The starting design is a nanobody directed at a bacterial methylated-DNA--protein-cysteine methyltransferase, a DNA repair protein.

Target sequence: MKHDRHTAWTETDTPLGRLMIARNADGLSGLWFEAQKYHPGALSAPRDDDDALLRDTVAAMKDYFAGRVAVMPPMSPSGTVFQQAVWQALLGIPAGETVTYGELAGRLGRPEAVRAVAAAVGRNPVSVLIPCHRVVGADGSLTGYAGGLHRKEALLTIEGGLPTTLRSSPSYKPAPRRDNKPRVTA

Starting design: EVQLVESGGGLVQPGGSLRLSCAASGFTSESVGFIGWVRRAPGKGEELVARINPQFGTTYYADSVKGRFTISADISKNTAYLQMNSLRVEDTAVYYCAELLIDSSSDLRRSIWGQGTLVTVSS

Here is the predicted structure of the unmutated complex.
Amino acid sequence: MKHDRHTAWTETDTPLGRLMIARNADGLSGLWFEAQKYHPGALSAPRDDDDALLRDTVAAMKDYFAGRVAVMPPMSPSGTVFQQAVWQALLGIPAGETVTYGELAGRLGRPEAVRAVAAAVGRNPVSVLIPCHRVVGADGSLTGYAGGLHRKEALLTIEGGLPTTLRSSPSYKPAPRRDNKPRVTA
Amino acid sequence: EVQLVESGGGLVQPGGSLRLSCAASGFTSESVGFIGWVRRAPGKGEELVARINPQFGTTYYADSVKGRFTISADISKNTAYLQMNSLRVEDTAVYYCAELLIDSSSDLRRSIWGQGTLVTVSS
Repeated sequence: MKHDRHTAWTETDTPLGRLMIARNADGLSGLWFEAQKYHPGALSAPRDDDDALLRDTVAAMKDYFAGRVAVMPPMSPSGTVFQQAVWQALLGIPAGETVTYGELAGRLGRPEAVRAVAAAVGRNPVSVLIPCHRVVGADGSLTGYAGGLHRKEALLTIEGGLPTTLRSSPSYKPAPRRDNKPRVTA
Repeated sequence: EVQLVESGGGLVQPGGSLRLSCAASGFTSESVGFIGWVRRAPGKGEELVARINPQFGTTYYADSVKGRFTISADISKNTAYLQMNSLRVEDTAVYYCAELLIDSSSDLRRSIWGQGTLVTVSS
């Protein structure tokens, strides 16, 4: 079966670091922050910055981090049947909301399998677009994220879903006081 | 480059209401980015009052205004609004509409902002 292998990749910078983006024959197959857990390292597939799906994904990521409406690219990540079911369930969590691992397991009809669900959540190969960052601990704690808790917090901040009890101070950083004039076109 | 133009400020008595508007020019027709309202009161630093992610419609409000202020966006008009109800003297400030970006420290900061509109709440 050739559908599981990555066939091309590209990369783009984001405010949260560099993303490596990969596709297979059927769609987007990977999206990884630099140095994240389970990053595949160098791929045998060729880099192709001009691949239409990869370019569309780069554009979608730029829009996402700017708060603009982004078009969801088609995705085709490789995984076991169980992993695929978990990742599909993640796609059902709206931006601005979070669920617990137990709640997610319940939605899957597997309330006894919380640890297995958590493991599949952590193995998500398509960061950001399959929203594993929207799953939190029962006490509202962020618990873990393959890209690091700093990135999980940022993604939830972008989406408006960060629980108040997890953040004691605002993330807004004021502009330097000396230069508050509006930008104008050159 | 894009410009943001605020309007709707003025003088109002405590308990009154104002609606601020932020019109964006030079943006693409499909979406306005991550938008917030930042205020600067006399003798104080900047405070992020409210923000909206138009992509998801999700909002954030500072504790000082929660329940009284409502932010919204009309993507088709590239315009954001801040409805301010139950105004108090401490809401007196220059209000700036700003495009916000998340920085490398996962903090929000303004990148593009308008000239500001003055809101004075006084009896």

Residues are numbered sequentially along each chain, not by an antibody scheme. The structures and every effect on binding are computed, not measured.

In the binder's CDR2, Arg51, Asn53 and Thr58 hydrogen-bond to the target backbone at Thr157, Ile158 and Glu159 respectively, while Gln55 and Phe56 rest against target Tyr64. Phe34 in CDR1 pairs its backbone with that of target Ala66. CDR3 reaches from target Pro15 and Ala154 to the stretch around target Tyr172.

Each mutant is compared with its parent, the best design so far. Substitutions are carried forward only when predicted binding improves.

## Mutant 1: R51N and T58Y

What do R51N and T58Y together do to complex formation?

Prediction: It is strongly disfavoured. In the parent, Arg51 and Thr58 hydrogen-bond to the backbone of target Thr157 and Glu159. The mutant cannot be placed reliably. Asparagine may be too short to replace arginine, or tyrosine too bulky to replace threonine, but their effects cannot be separated.

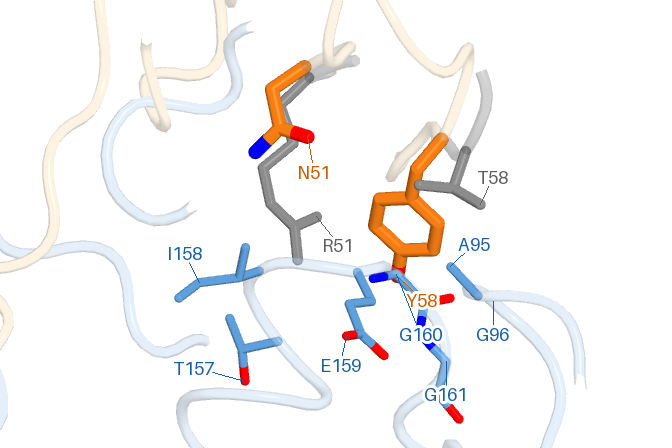
R51N and T58Y are laid onto the parent's pose near target Thr157, Ile158 and Glu159, with old side chains gray, new ones orange and target residues blue. Throughout, dashed lines are the polar contacts of just the one model drawn; some don't hold up in repeat predictions, and the text doesn't count them.

## Mutant 2: S105T

Weaker or stronger: the binder with S105T?

Prediction: Weaker. Ser105 in CDR3 has no lasting contact with the target, and the mutant's placement is uncertain, so contacts do not explain the loss. Threonine's branched side chain might alter the loop's shape.

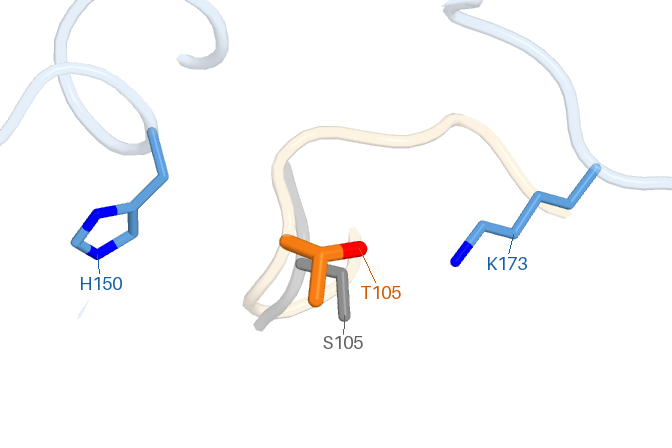
S105T is shown with target His150 and Lys173.

## Mutant 3: D103W

If D103W is made, does binding suffer?

Prediction: Yes, severely. Asp103 in CDR3 only grazes target Pro15, Leu16 and Lys173, and no dependable model of the mutant complex emerges. A large indole replacing a small charged group may crowd the interface or distort the loop.

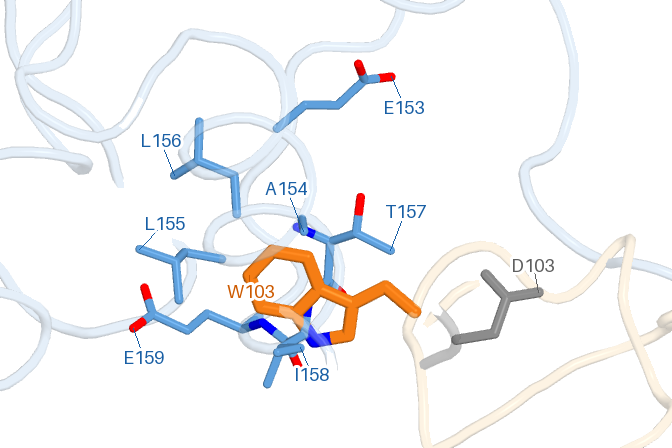
D103W is laid onto the parent's pose beside target Glu153 through Glu159.

## Mutant 4: G33Q

What is the verdict on G33Q: tighter, looser or the same binding?

Prediction: Looser. Gly33 in CDR1 lies lightly against target Ala66, Gly67 and Arg68. How the mutant sits is unresolved, but a side chain here could disturb the neighbouring backbone bond between binder Phe34 and target Ala66.

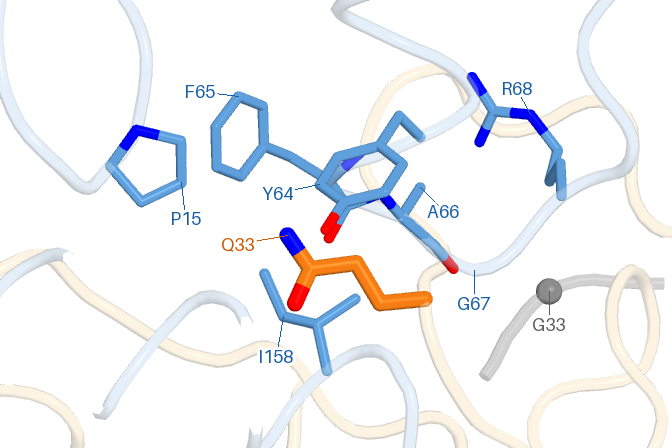
G33Q is laid onto the parent's pose near target Ala66, Gly67 and Arg68.

## Mutant 5: G33H

How does G33H affect complex formation?

Prediction: It is strongly disfavoured. A rigid ring replaces the glycine beside target Ala66 through Arg68, and again no clear binding arrangement results. Since glutamine also loses ground, this position probably needs glycine's small size or backbone freedom.

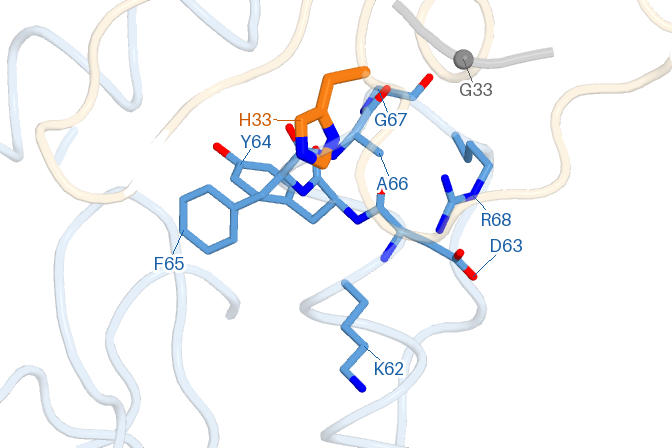
G33H is laid onto the parent's pose beside target Lys62 through Arg68.

## Mutant 6: Q55H and L100E

Is the binder weaker or stronger with Q55H and L100E?

Prediction: Much weaker. In the parent, Gln55 in CDR2 lies against target Tyr64, Arg68 and Val69, while Leu100 in CDR3 brushes target Tyr172. The new contacts cannot be assigned. Histidine may fit poorly, or glutamate may put a charge where a nonpolar group is needed.

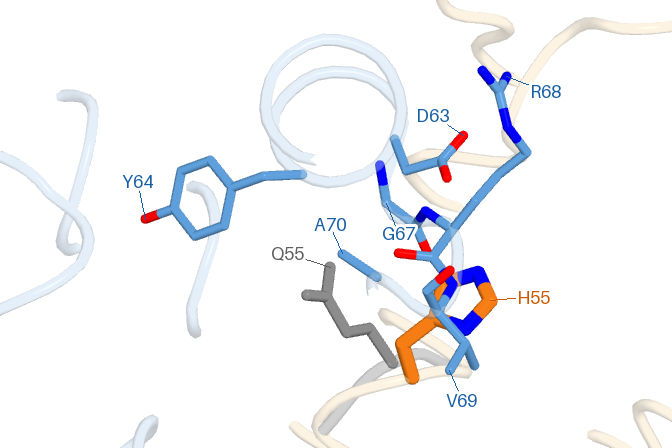
Q55H is laid onto the parent's pose near target Tyr64, Arg68 and Val69.

## Mutant 7: V32Q

Does binding suffer with V32Q?

Prediction: Yes, it does. Val32 in CDR1 makes only marginal contact with target Gly67 and Arg68, and the mutant has no trustworthy placement. A polar side chain may support this loop less well than a hydrophobic one.

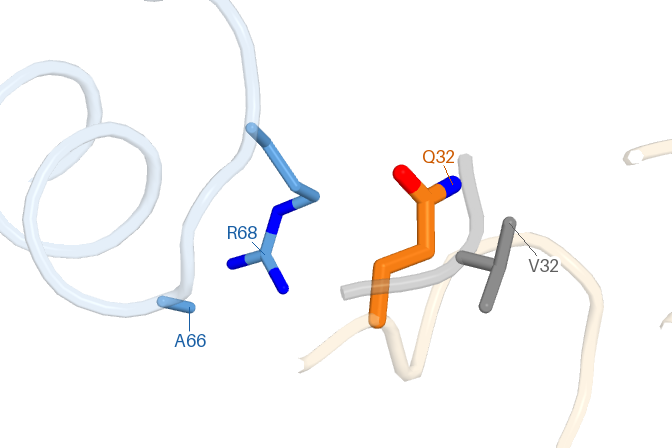
V32Q is shown with target Ala66 and Arg68.

## Mutant 8: S31Y and V32I

Tighter, looser or the same with S31Y and V32I?

Prediction: Far looser. The parent's Ser31 and Val32 skim the target loop from Gly67 to Val69, whereas the mutant cannot be positioned with confidence. Tyrosine's bulk or isoleucine's shape may unsettle CDR1, but the pair does not reveal which.

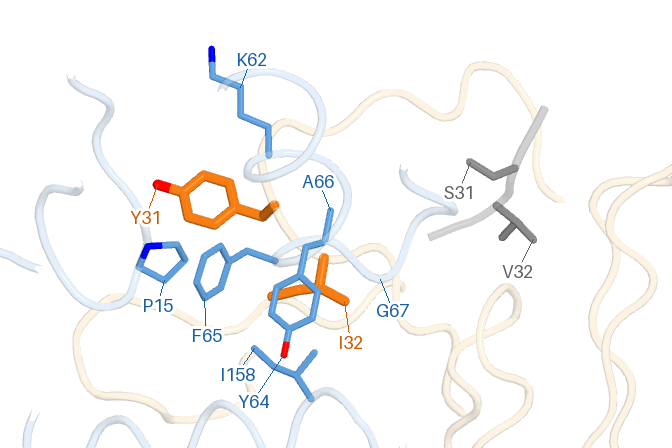
S31Y and V32I are laid onto the parent's pose near target Tyr64 through Gly67.

## Mutant 9: S31T

What does S31T do to complex formation?

Prediction: It is essentially unaffected. The binder shifts, but Thr31 keeps serine's faint contact with target Arg68 and Val69. This part of CDR1 appears to accept either small hydroxyl side chain. The starting design remains the parent.

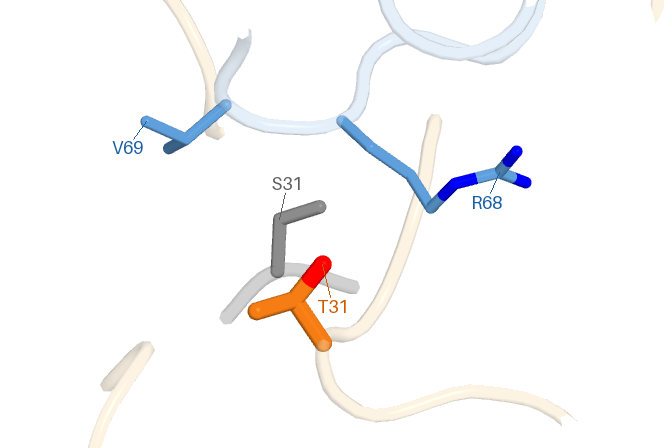
S31T is shown near target Arg68 and Val69, with the parent laid onto the new pose.

## Mutant 10: F56R

Weaker or stronger: the binder with F56R?

Prediction: Weaker. Phe56 in CDR2 nestles against target Tyr64, Ala95 and Glu159, while arginine's contacts are uncertain. A positive charge near a glutamate might look attractive, but this patch seems to prefer a flat, nonpolar ring.

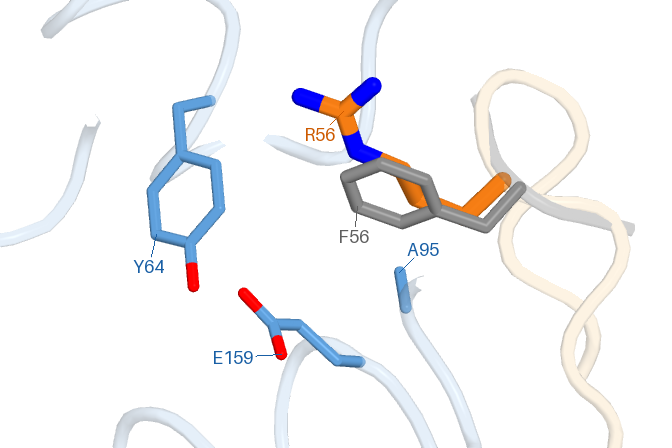
F56R is laid onto the parent's pose among target Tyr64, Ala95 and Glu159.

## Mutant 11: R110I

If R110I is made, does binding suffer?

Prediction: No, it improves greatly. Arg110 in CDR3 rests on target Ala175, whereas Ile110 meets target Tyr172 as the binder shifts. Hydrogen bonds are lost from binder Glu46 to target Tyr172, and from the backbone of binder Leu108 to target Ser171 and Lys173. Compact hydrophobic packing plausibly outweighs those losses. R110I is carried forward.

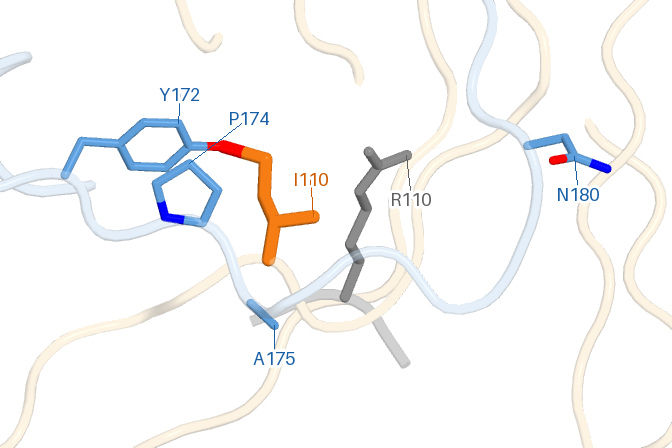
R110I is shown with target Tyr172, Pro174, Ala175 and Asn180.

## Mutant 12: F56I and I112E

What is the verdict on F56I with I112E: tighter, looser or the same?

Prediction: Far looser. The binder loses the ring that lies against target Tyr64, Ala95 and Glu159, and gains a charge at a CDR3 position with no regular target contact. Its placement becomes unreliable. The result agrees with a preference for phenylalanine at position 56, though I112E could also be responsible.

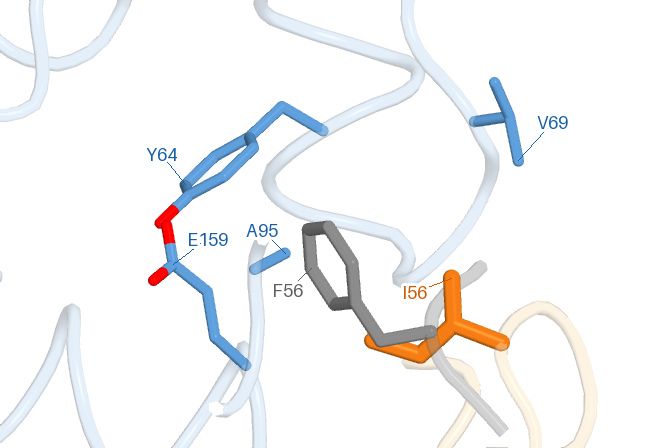
F56I is shown with target Tyr64, Val69, Ala95 and Glu159.

## Mutant 13: I102Y and L108I

How do I102Y and L108I affect complex formation?

Prediction: It is about unchanged. In CDR3, Ile102 touches target Pro15, Ala154, Thr157 and Ile158, of which tyrosine keeps Thr157 and Ile158. Binder residue 108 moves from target Thr157 to Thr164 and Tyr172. In the shifted complex, binder Ser106 loses its hydrogen bond to target His150. Gains and losses seem to cancel, and neither substitution is kept.

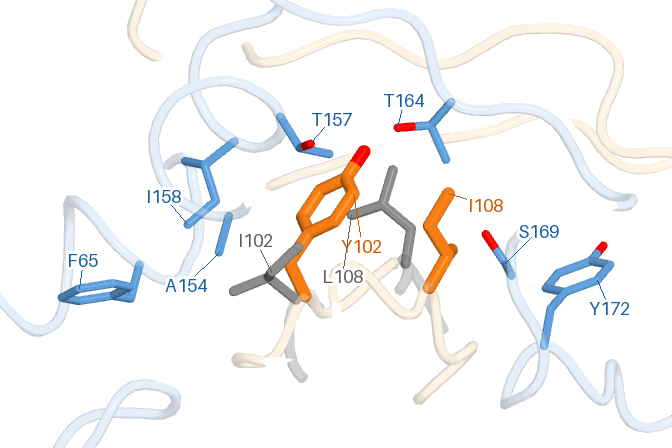
I102Y and L108I are shown with target Thr157, Ile158, Thr164 and Tyr172.

## Mutant 14: L108Y

Is the binder weaker or stronger with L108Y?

Prediction: Weaker. Leu108 rests on target Thr157. In the repositioned binder, tyrosine keeps that contact, hydrogen-bonds to the same residue's backbone and reaches target Thr164, while its own backbone pairs with target Thr165 and Arg167. These contacts do not explain the decline, a reminder that added contacts need not improve predicted binding.

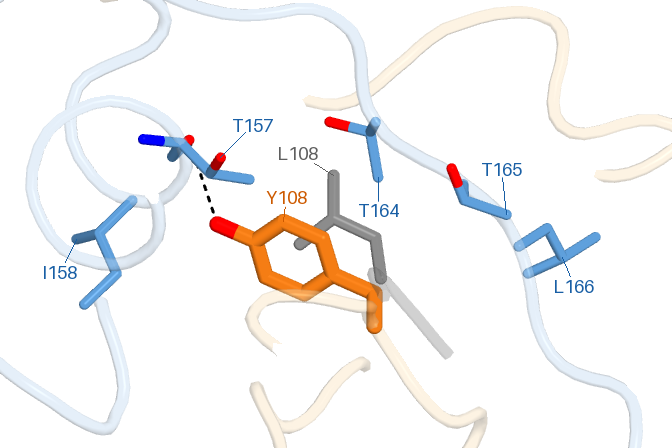
L108Y is shown with target Thr157, Thr164 and Thr165.

## Mutant 15: V32F

Does binding suffer with V32F?

Prediction: No, it improves. Like valine, Phe32 hardly meets target Gly67 and Arg68. The binder shifts, however, so that its Ser29 leans on target Arg68 and its Ser31 hydrogen-bonds to the backbone of target Val69. The benefit is probably indirect, with a hydrophobic ring shaping CDR1 in a way glutamine cannot. V32F joins R110I in the parent.

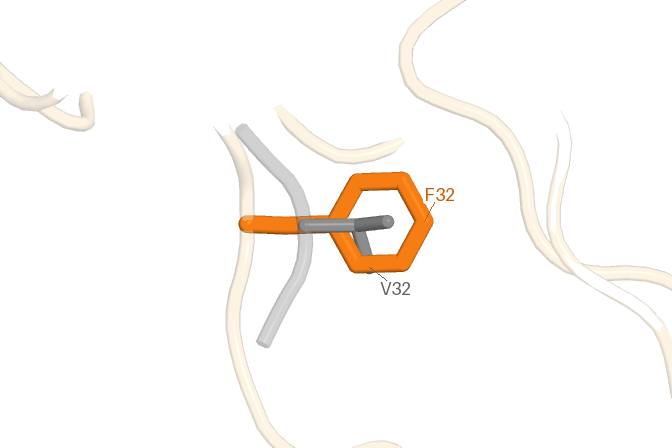
V32F is shown with no target residue close enough to be drawn.

## Mutant 16: L108S and I112W

Tighter, looser or the same with L108S and I112W?

Prediction: About the same. In this parent, Leu108 only brushes target Ser171 and Tyr172. Ser108 hydrogen-bonds to target Thr164, touches Leu166 and pairs backbones with Thr165 and Arg167. Binder residue 112 still makes no consistent contact.

As the binder moves, its Tyr60 hydrogen-bonds to target Thr164, its Asp103 forms a salt bridge with target Arg167, and its Ser106 meets target Glu153. But the recent Ser29 and Ser31 contacts disappear, and binder Ile102 leaves target Pro15. The exchange appears even, and the parent stays.

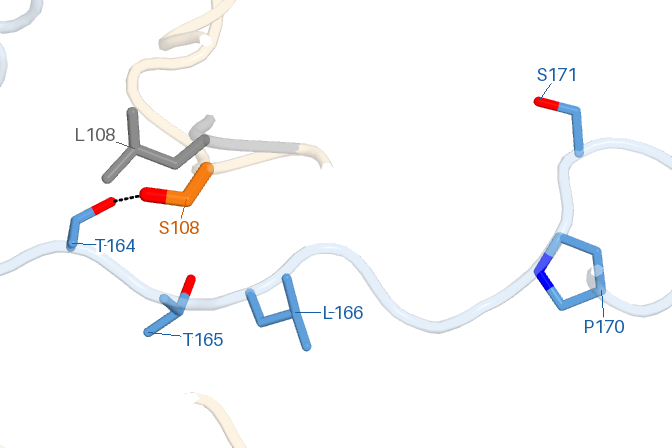
L108S is shown with target Thr164, Thr165 and Leu166.

## Mutant 17: I102V

What does I102V do to complex formation?

Prediction: It is essentially unaffected. The shorter valine keeps target Ile158 but gives up Pro15, Ala154 and Thr157. The binder shifts, and its Ser106 again loses the hydrogen bond to target His150, suggesting that these lost contacts contribute little. I102V is not kept.

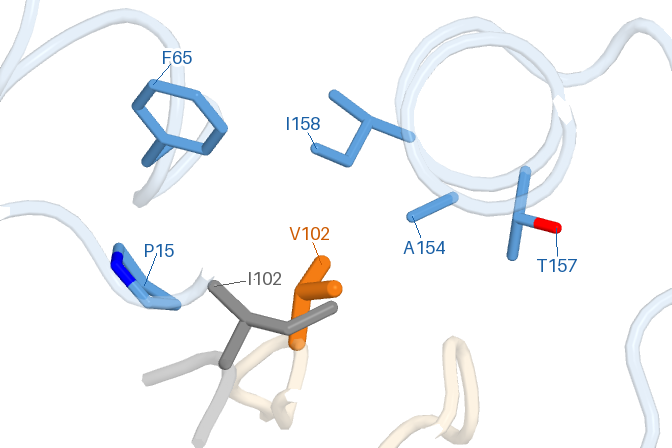
I102V is shown with target Pro15, Ala154, Thr157 and Ile158.

## Mutant 18: I102Y and S106G

Weaker or stronger: the binder with I102Y and S106G?

Prediction: Stronger. Tyr102 keeps isoleucine's contacts with target Pro15 and Ile158 but not Ala154 or Thr157. Gly106 gives up serine's hydrogen bond to target His150 and its contact with Ala154, and merely grazes target Pro15. With the shift, binder Phe34 leaves target Ile158. Glycine may let CDR3 seat the larger ring, but neither substitution is tested alone. Both are carried forward.

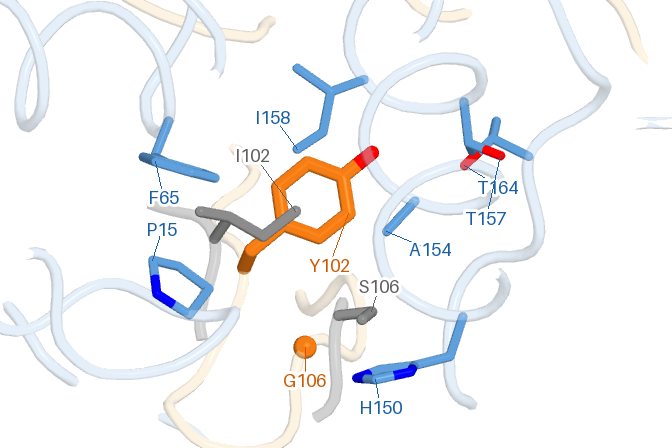
I102Y and S106G are shown with target Pro15, His150, Ala154 and Ile158.

## Which design ranks highest?

Mutant 18, which carries V32F, I102Y, S106G and R110I, ranks highest. It is predicted to bind far better than the starting design, and its interface is modelled with confidence.

Final sequence: EVQLVESGGGLVQPGGSLRLSCAASGFTSESFGFIGWVRRAPGKGEELVARINPQFGTTYYADSVKGRFTISADISKNTAYLQMNSLRVEDTAVYYCAELLYDSSGDLRISIWGQGTLVTVSS

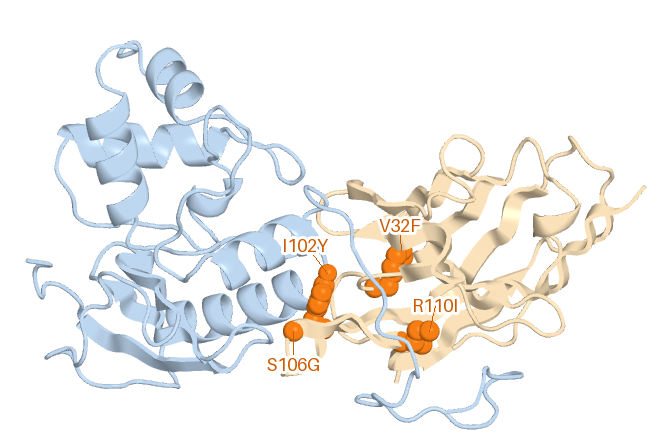
The whole final complex shows the target in pale blue and the binder in pale orange, with the side chains changed by V32F, I102Y, S106G and R110I as orange spheres.

## What does this target want from a binder?

The predictions favour a CDR2 that offers hydrogen bonds from Arg51, Asn53 and Thr58 to the backbone at the end of a target helix, Thr157 through Glu159. Beside them, binder Gln55 and the aromatic Phe56 cover target Tyr64 and its neighbours.

In CDR1, they favour a small hydroxyl residue at 31, phenylalanine at 32 and glycine at 33, alongside the backbone pairing of binder Phe34 with target Ala66.

In CDR3, the largest predicted gain comes from hydrophobic Ile110, which in the final model lies against target Leu166, while binder residues 107 to 109 engage target Arg167. Tyr102, against target Pro15 and Ile158, is favoured in combination with binder Gly106.

The predictions argue against glutamine at binder position 32, sizeable side chains at 33, arginine at 56, tryptophan at 103, threonine at 105 and tyrosine at 108. Every mutant that alters a CDR2 contact is predicted to bind less well, and even positions that scarcely meet the target can be costly to change.